User: What surface does this 79-residue minibinder cover on its target, a DUF982 domain-containing protein from Sinorhizobium?

Target: MKEIPWRIALSVRLQNGIERRFCGPYDALDFLEHEWPNHGRRYYQAVRDCRAALSRLQTAEVARLSFIDACIEASMPFAETRGSHTPALRKGTSARRRY

Starting binder: MKKKKKKKERKKKIKKMLKLMKQSIKFMFSYGAASASYYKALLKIFKRSFKDFGKKEAKFLTKNFKKYWKEEKKKAAAQ

In silico complex, binder last:
Amino acid sequence: MKEIPWRIALSVRLQNGIERRFCGPYDALDFLEHEWPNHGRRYYQAVRDCRAALSRLQTAEVARLSFIDACIEASMPFAETRGSHTPALRKGTSARRRY
Amino acid sequence: MKKKKKKKERKKKIKKMLKLMKQSIKFMFSYGAASASYYKALLKIFKRSFKDFGKKEAKFLTKNFKKYWKEEKKKAAAQ
């Protein structure tokens, strides 16, 4: 199955604190099906719309909105950014290893 | 008396939405992208979720979204 890239990628801060970038409905659907924390109404809408987009029955942009709605439902912050580069980590990798 | 539980749950929902909006705005500014088009797009997206609240609550959430955006824009300009 082939990805349909969104015009603007979506970065999400997951519940475990990891920041993950989502490039399209294929990437999003894989995460929804295997790693999503809670399955409410917006979760099922996102799954449906991502599947429909990959089958060309819905636009990828509608799936993007449904996925964002699921992020909001799960209380996961998100950011829309143009281009492909990843934001610089403010504290660096070593600062994340607290002992 | 006993029905204060419902009001408490609505306040909790409001606090969660405020926190989510603030964190998402901060996250967006960390990418260095703070344009008027991003402001409009992000507010429009959150307003979809404001439908789960009353009109007075939705206005309050919108006011705070604009406040948080302005705060982050001021920080970015001070860099």
């Amino acid at each position: 199955m082939k990805e349909i890239p969104w015009r603007i990628a979506l970065s999400v801060r997951l519940q475990n604190g990891i920041e993950r970038r989502f490039c399209g409905p294929y990437d999003a659907l894989d995460f929804l099906e295997h790693e999503w924390p809670n399955h409410g109404r917006r979760y099922y809408q996102a799954v449906r719309d991502c599947r429909a987009a990959l089958s060309r029955l819905q636009t990828a942009e509608v799936a993007r909105l449904s996925f964002i709605d699921a992020c909001i439902e799960a209380s996961m912050p998100f950011a829309e950014t143009r281009g492909s580069h990843t934001p610089a980590l403010r504290k660096g990798t070593s600062a994340r290893r607290r002992y | 008396m006993k029905k204060k539980k419902k009001k408490k749950e609505r306040k909790k929902k409001i606090k969660k939405m405020l926190k989510l909006m603030k964190q998402s705005i901060k996250f967006m500014f960390s990418y260095g992208a703070a344009s008027a088009s991003y402001y409009k797009a992000l507010l429009k997206i959150f307003k979809r979720s404001f439908k789960d609240f009353g009109k007075k609550e939705a206005k309050f959430l919108t006011k705070n979204f604009k406040k948080y955006w302005k705060e982050e824009k001021k920080k970015a300009a001070a860099q």

Expert: It covers a patch of strands, a loop and a neighboring helix. Binder helix 1 lies across target residues S75 to T81 and reaches the strand residues S11 to R13 and E19. Binder helix 2 meets I68, D69 and I72 on the target helix, along with F78, E80 and R82. All structures and binding effects here are computed predictions, not measurements.

User: Binder S30, in helix 1, has no stable contact with the target. Should I expect S30L to boost binding?

Expert: No, expect a decline. The leucine only grazes target T93, while binder Y31 loses its hydrogen bond to target S11, and binder M28 and I45 lose their packing against target E80 and F78, respectively. The added bulk may disturb the fit. The starting sequence remains the working design.

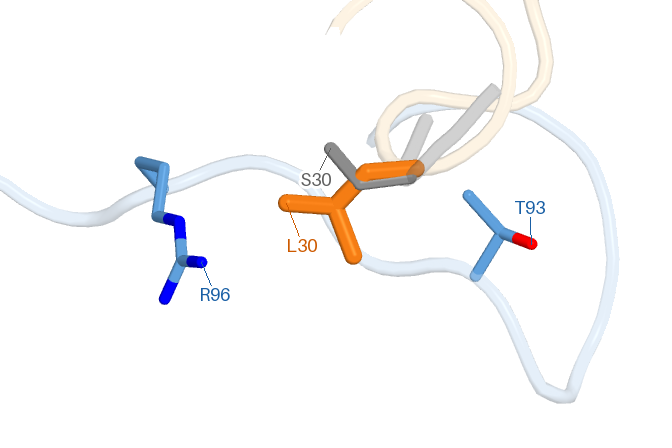
S30L near target T93 and R96, with the old binder laid onto the new pose, the old side chain gray, the new one orange and target residues blue. Dashes in these pictures mark polar contacts in a single prediction; the description keeps to bonds found in a majority of the models.

User: Binder L20, in helix 1, rests against target I72, S75, M76 and P77, and I45, in helix 2, against target I68 and F78. Does L20W with I45Y make the binder less effective?

Expert: Yes, it is predicted to be far less effective. No reliable bound arrangement emerges. Two large rings may crowd the surface around target I72, but neither edit can be blamed alone.

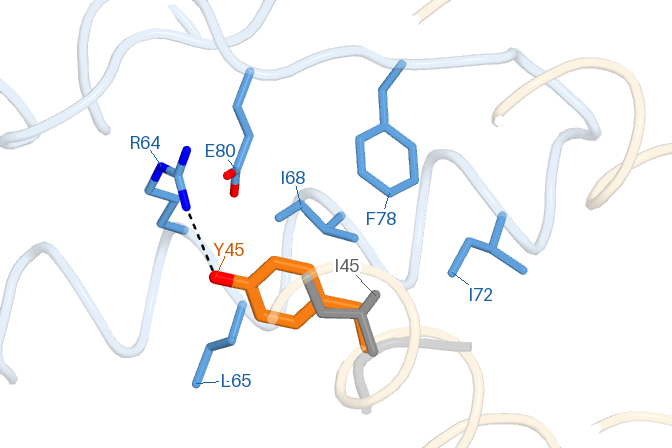
I45Y with target L65, I68, I72 and F78.

User: Binder Y38, in helix 2, lies against target E80 and R82 and hydrogen bonds to R82. Is Y38N likely to gain or lose affinity?

Expert: Likely neither; predicted affinity holds. Asparagine just brushes those residues and the hydrogen bond goes, suggesting that the tyrosine's contacts add little. The working design keeps Y38.

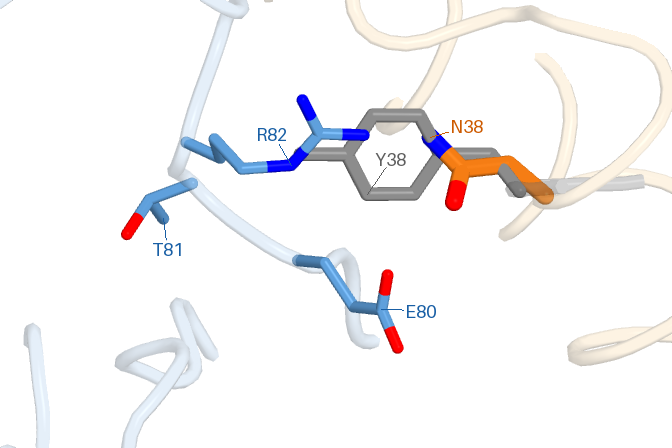
Y38N with target E80, T81 and R82.

User: Binder S24, in helix 1, hydrogen bonds to the backbone of target F78. Should I expect a boost from S24W together with Y38E, which replaces the tyrosine beside target E80 and R82?

Expert: No, expect a steep decline. This candidate cannot be placed on the target with confidence. Tryptophan may not fit where serine sits so near the target backbone, and glutamate could repel target E80, though the two effects are not separated here.

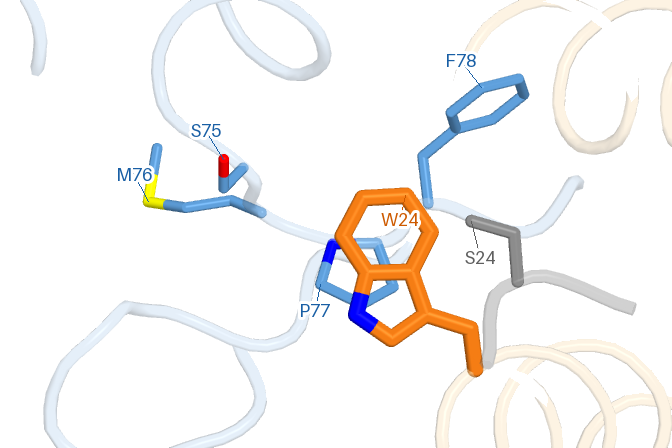
S24W with target S75, M76, P77 and F78.

User: Binder F46, in helix 2, contacts target I72 and F78, while L20 covers target I72 and the adjoining loop. Does L20I with F46K weaken binding?

Expert: Yes, predicted binding is far weaker, with no dependable pose. A plausible cause is the lysine's charge facing a hydrophobic patch, although isoleucine's different branching could contribute.

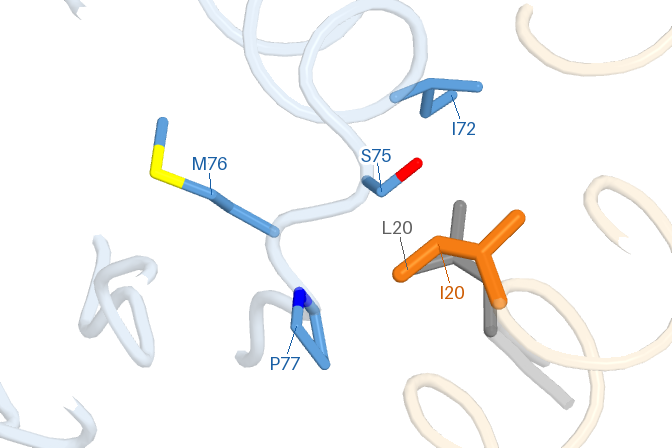
L20I with target I72, S75, M76 and P77.

User: Assess S24F alone, which replaces the serine bonded to the backbone of target F78. Does it gain or lose affinity?

Expert: It is predicted to lose a great deal, and its position on the target is uncertain. One large ring here is enough to do that, probably because space is tight. This also suggests that S24W could account for the earlier decline without Y38E.

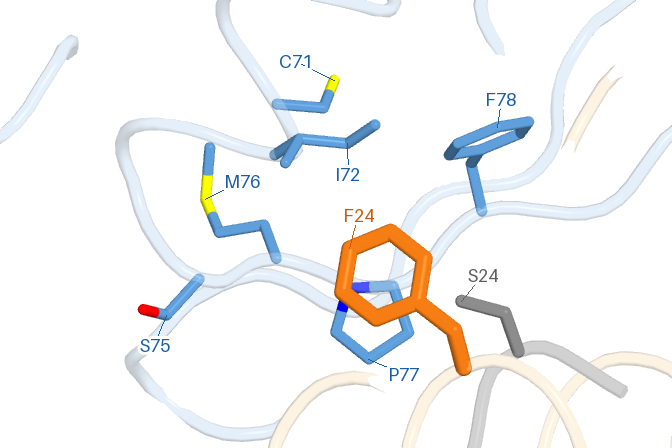
S24F with target C71, I72 and S75 to F78.

User: Binder Y31, in helix 1, hydrogen bonds to target S11 and sits against S11, A79 and T81. Should I expect Y31Q to improve binding?

Expert: No, expect essentially no change. Glutamine makes only glancing contact with target S11, E19 and A79, and binder I45 comes off target F78. The ring and its hydrogen bond appear dispensable, but the edit is not kept.

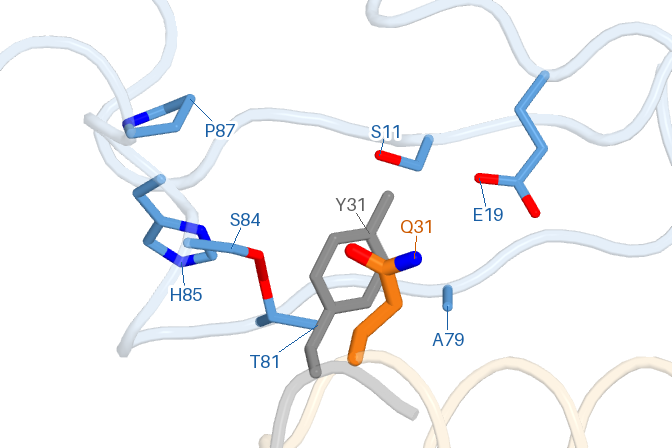
Y31Q with target S11, E19, A79 and T81.

User: Return to binder L20, over target I72 and the loop, and F46, against target I72 and F78. Does L20K with F46Y render the binder less effective?

Expert: Yes, much less effective in the prediction, which offers no trustworthy pose. Lysine brings charge to a largely nonpolar surface, and tyrosine adds a hydroxyl that may be costly to bury. Either or both could be responsible.

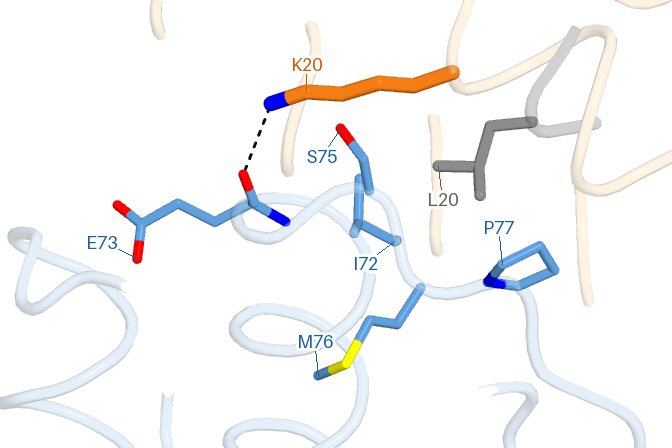
L20K with target I72, E73, S75, M76 and P77.

User: Is L20A alone likely to gain or lose affinity, given that leucine's contacts with target I72, S75, M76 and P77?

Expert: Likely neither; computed affinity stays about level. Alanine retains only a light touch on target I72, and binder I45 loses contact with target F78. The earlier declines involving L20 therefore probably stem from the incoming side chains or the accompanying edits, more than from missing leucine. The working design keeps L20.

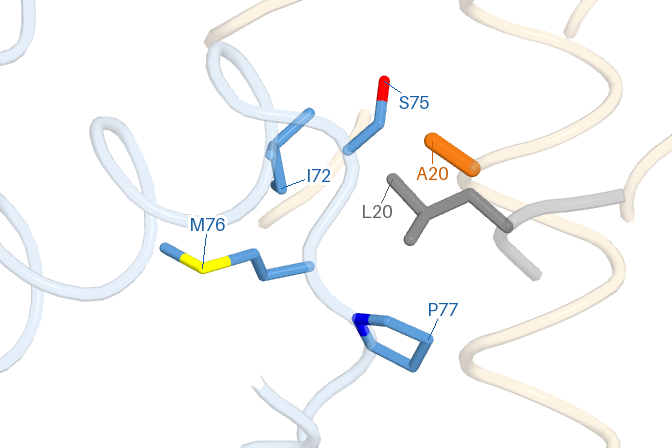
L20A with target I72, S75, M76 and P77.

User: Binder F27, in helix 1, nestles among target S11, V12, R13, E19, P77, F78 and A79. Binder A41, in helix 2, skims target E80. Should I expect F27N with A41D to boost binding?

Expert: No, expect a decline. N27 only brushes target E19, P77, F78 and A79, and D41 finds no lasting partner. Binder M28 shifts from target E80 to F78, and binder Y38 gains a hydrogen bond to E80. Losing the ring's broad packing is a likely cause, but aspartate near the acidic E80 may also cost something.

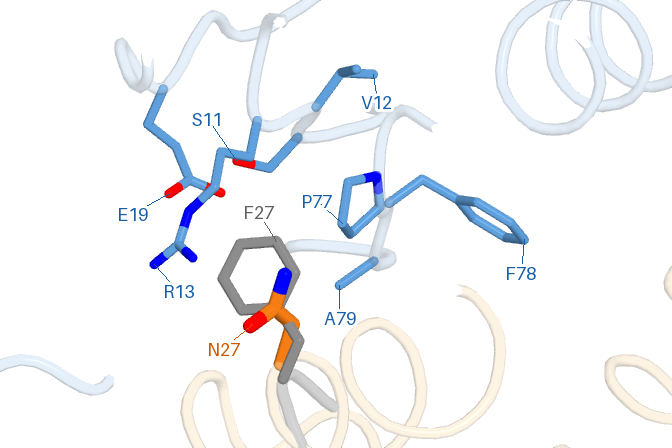
F27N with target S11 to R13, E19 and P77 to A79.

User: Take that same F27, spanning the target strands, and F46, on target I72 and F78. Does F27L with F46Y make the binder less effective?

Expert: Yes, modelled binding is far poorer. The binder sits differently, with L27 against target R42, D69 and I72, and Y46 against target L65. The two phenylalanines may help set its orientation, though this candidate cannot show which edit moves it.

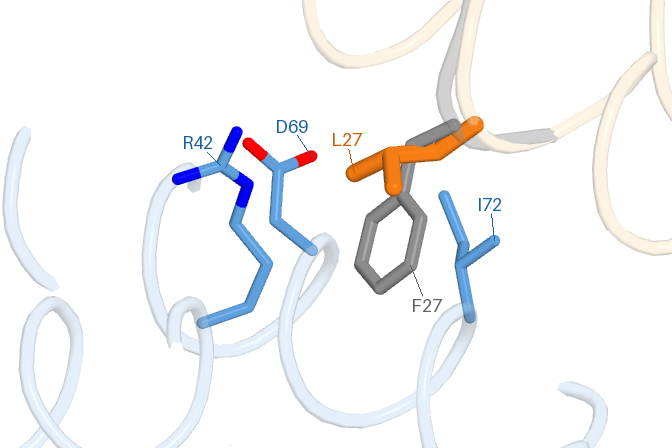
F27L with target R42, D69 and I72, the old binder laid onto the new pose.

User: Assess F46I by itself, replacing the ring that meets target I72 and F78. Is affinity likely to rise or fall?

Expert: It is predicted to fall. Isoleucine makes no consistent contact with the target. Being hydrophobic seems insufficient here, and the position probably needs phenylalanine's reach and shape. The working design is still the starting sequence.

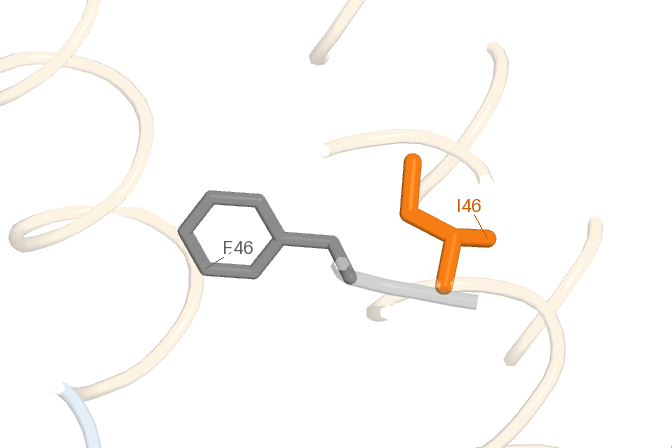
F46I, with the old binder laid onto the new pose and no target residue near enough to draw.

User: Binder Q23, in helix 1, leans on target P77, and binder D52 just reaches target R42. Should I expect a boost from Q23S with D52E?

Expert: No, expect about the same binding. Serine still contacts target P77, and the longer glutamate forms a salt bridge with target R42. Salt bridges exposed to water often add little, which may apply here. Neither edit is kept.

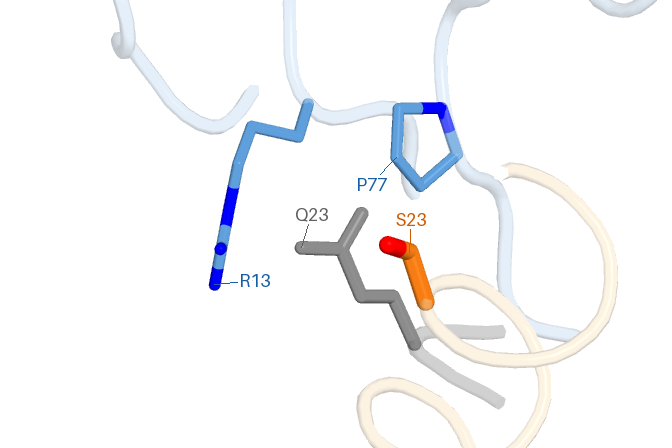
Q23S with target R13 and P77.

User: Binder M28, in helix 1, lies against target A79 and E80. Does M28Q render the binder less effective?

Expert: No, it is predicted to be more effective. Glutamine keeps the contact with target A79 and hydrogen bonds to the backbone of E80, while binder L42 shifts from target F78 to E80. The amide probably helps by satisfying a polar group on the strand while offering a reach similar to methionine's. M28Q enters the working design.

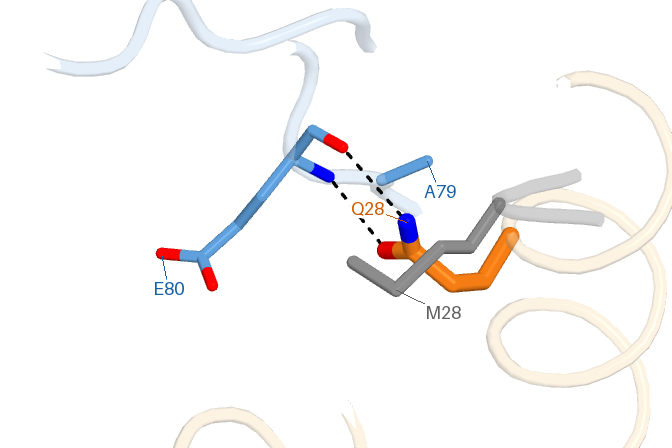
M28Q with target A79 and E80.

User: In that working design, S24 hydrogen bonds to the backbone of target F78, and A36, in helix 2, has no regular target contact. Is S24T with A36E likely to gain or lose affinity?

Expert: It is predicted to gain. T24 fits against target P77 and F78 in place of the hydrogen bond, and E36 stays without a stable partner. Binder L42 returns from target E80 to F78, binder I45 leaves F78, and a salt bridge between binder D52 and target R42 is lost.

Threonine's extra methyl may fill a space too small for a ring. Glutamate could also help indirectly, by offsetting some of the binder's heavy positive charge, so neither edit earns sole credit. Both are carried forward.

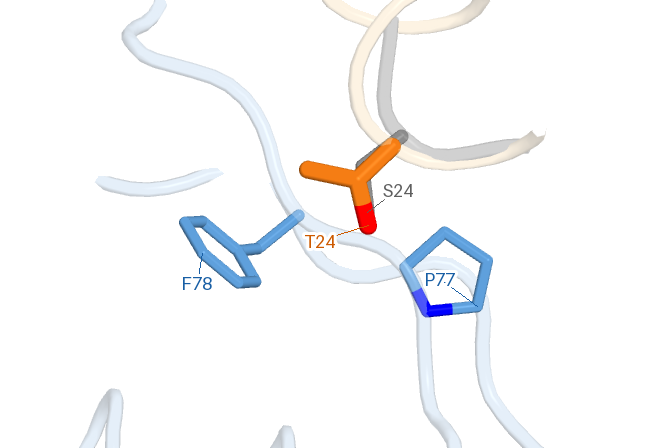
S24T with target P77 and F78.

User: Binder A33, in the loop between the helices, makes no persistent target contact. Should I expect A33S to boost binding?

Expert: No, expect little change. Serine grazes target R82, and the bridge from binder D52 to target R42 returns. Both contacts seem too peripheral to matter much, and the working design keeps A33.

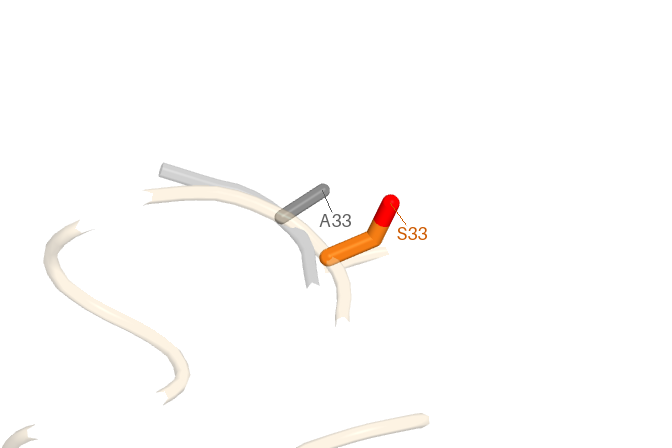
A33S, with no target residue near enough to draw.

User: Which design comes out best overall?

Expert: The one carrying S24T, M28Q and A36E. It is predicted to bind far better than the start, and its interface is modelled with confidence.

Final binder: MKKKKKKKERKKKIKKMLKLMKQTIKFQFSYGAASESYYKALLKIFKRSFKDFGKKEAKFLTKNFKKYWKEEKKKAAAQ

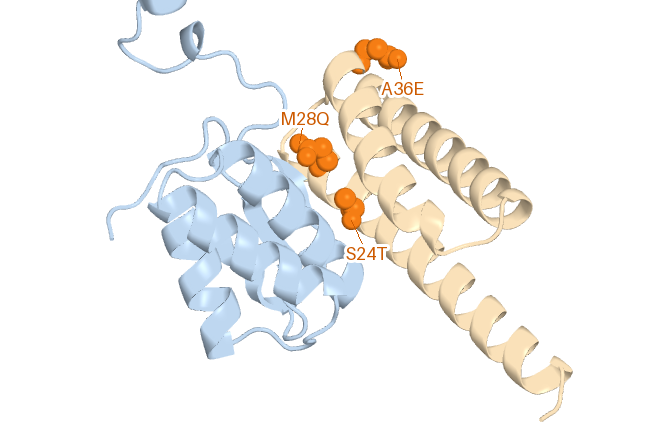
The whole final complex, with the target pale blue, the binder pale orange and the side chains changed by S24T, M28Q and A36E as orange spheres.

User: What does this target want from a binder?

Expert: The predictions favor two phenylalanine anchors: binder F27 across the target strands, and F46 against target I72 and F78. The case for F46 is cleaner, since F27 changes only alongside other edits. Along target P77 to E80, they favor a small side chain at binder position 24, with threonine doing best in company with E36, and a glutamine at 28 that can hydrogen bond to the target backbone.

Binder L20, L42 and I45 supply the surrounding hydrophobic contact, and R48 pairs with target D69. Individually, L20 tolerates alanine, Y31 glutamine and Y38 asparagine, so their contacts appear less essential.

The predictions argue against large rings at binder position 24, leucine at 30 and shortening either phenylalanine. With less certainty, because those edits come in pairs, they also discourage lysine or larger aromatic side chains facing the hydrophobic patch around target I72 and F78.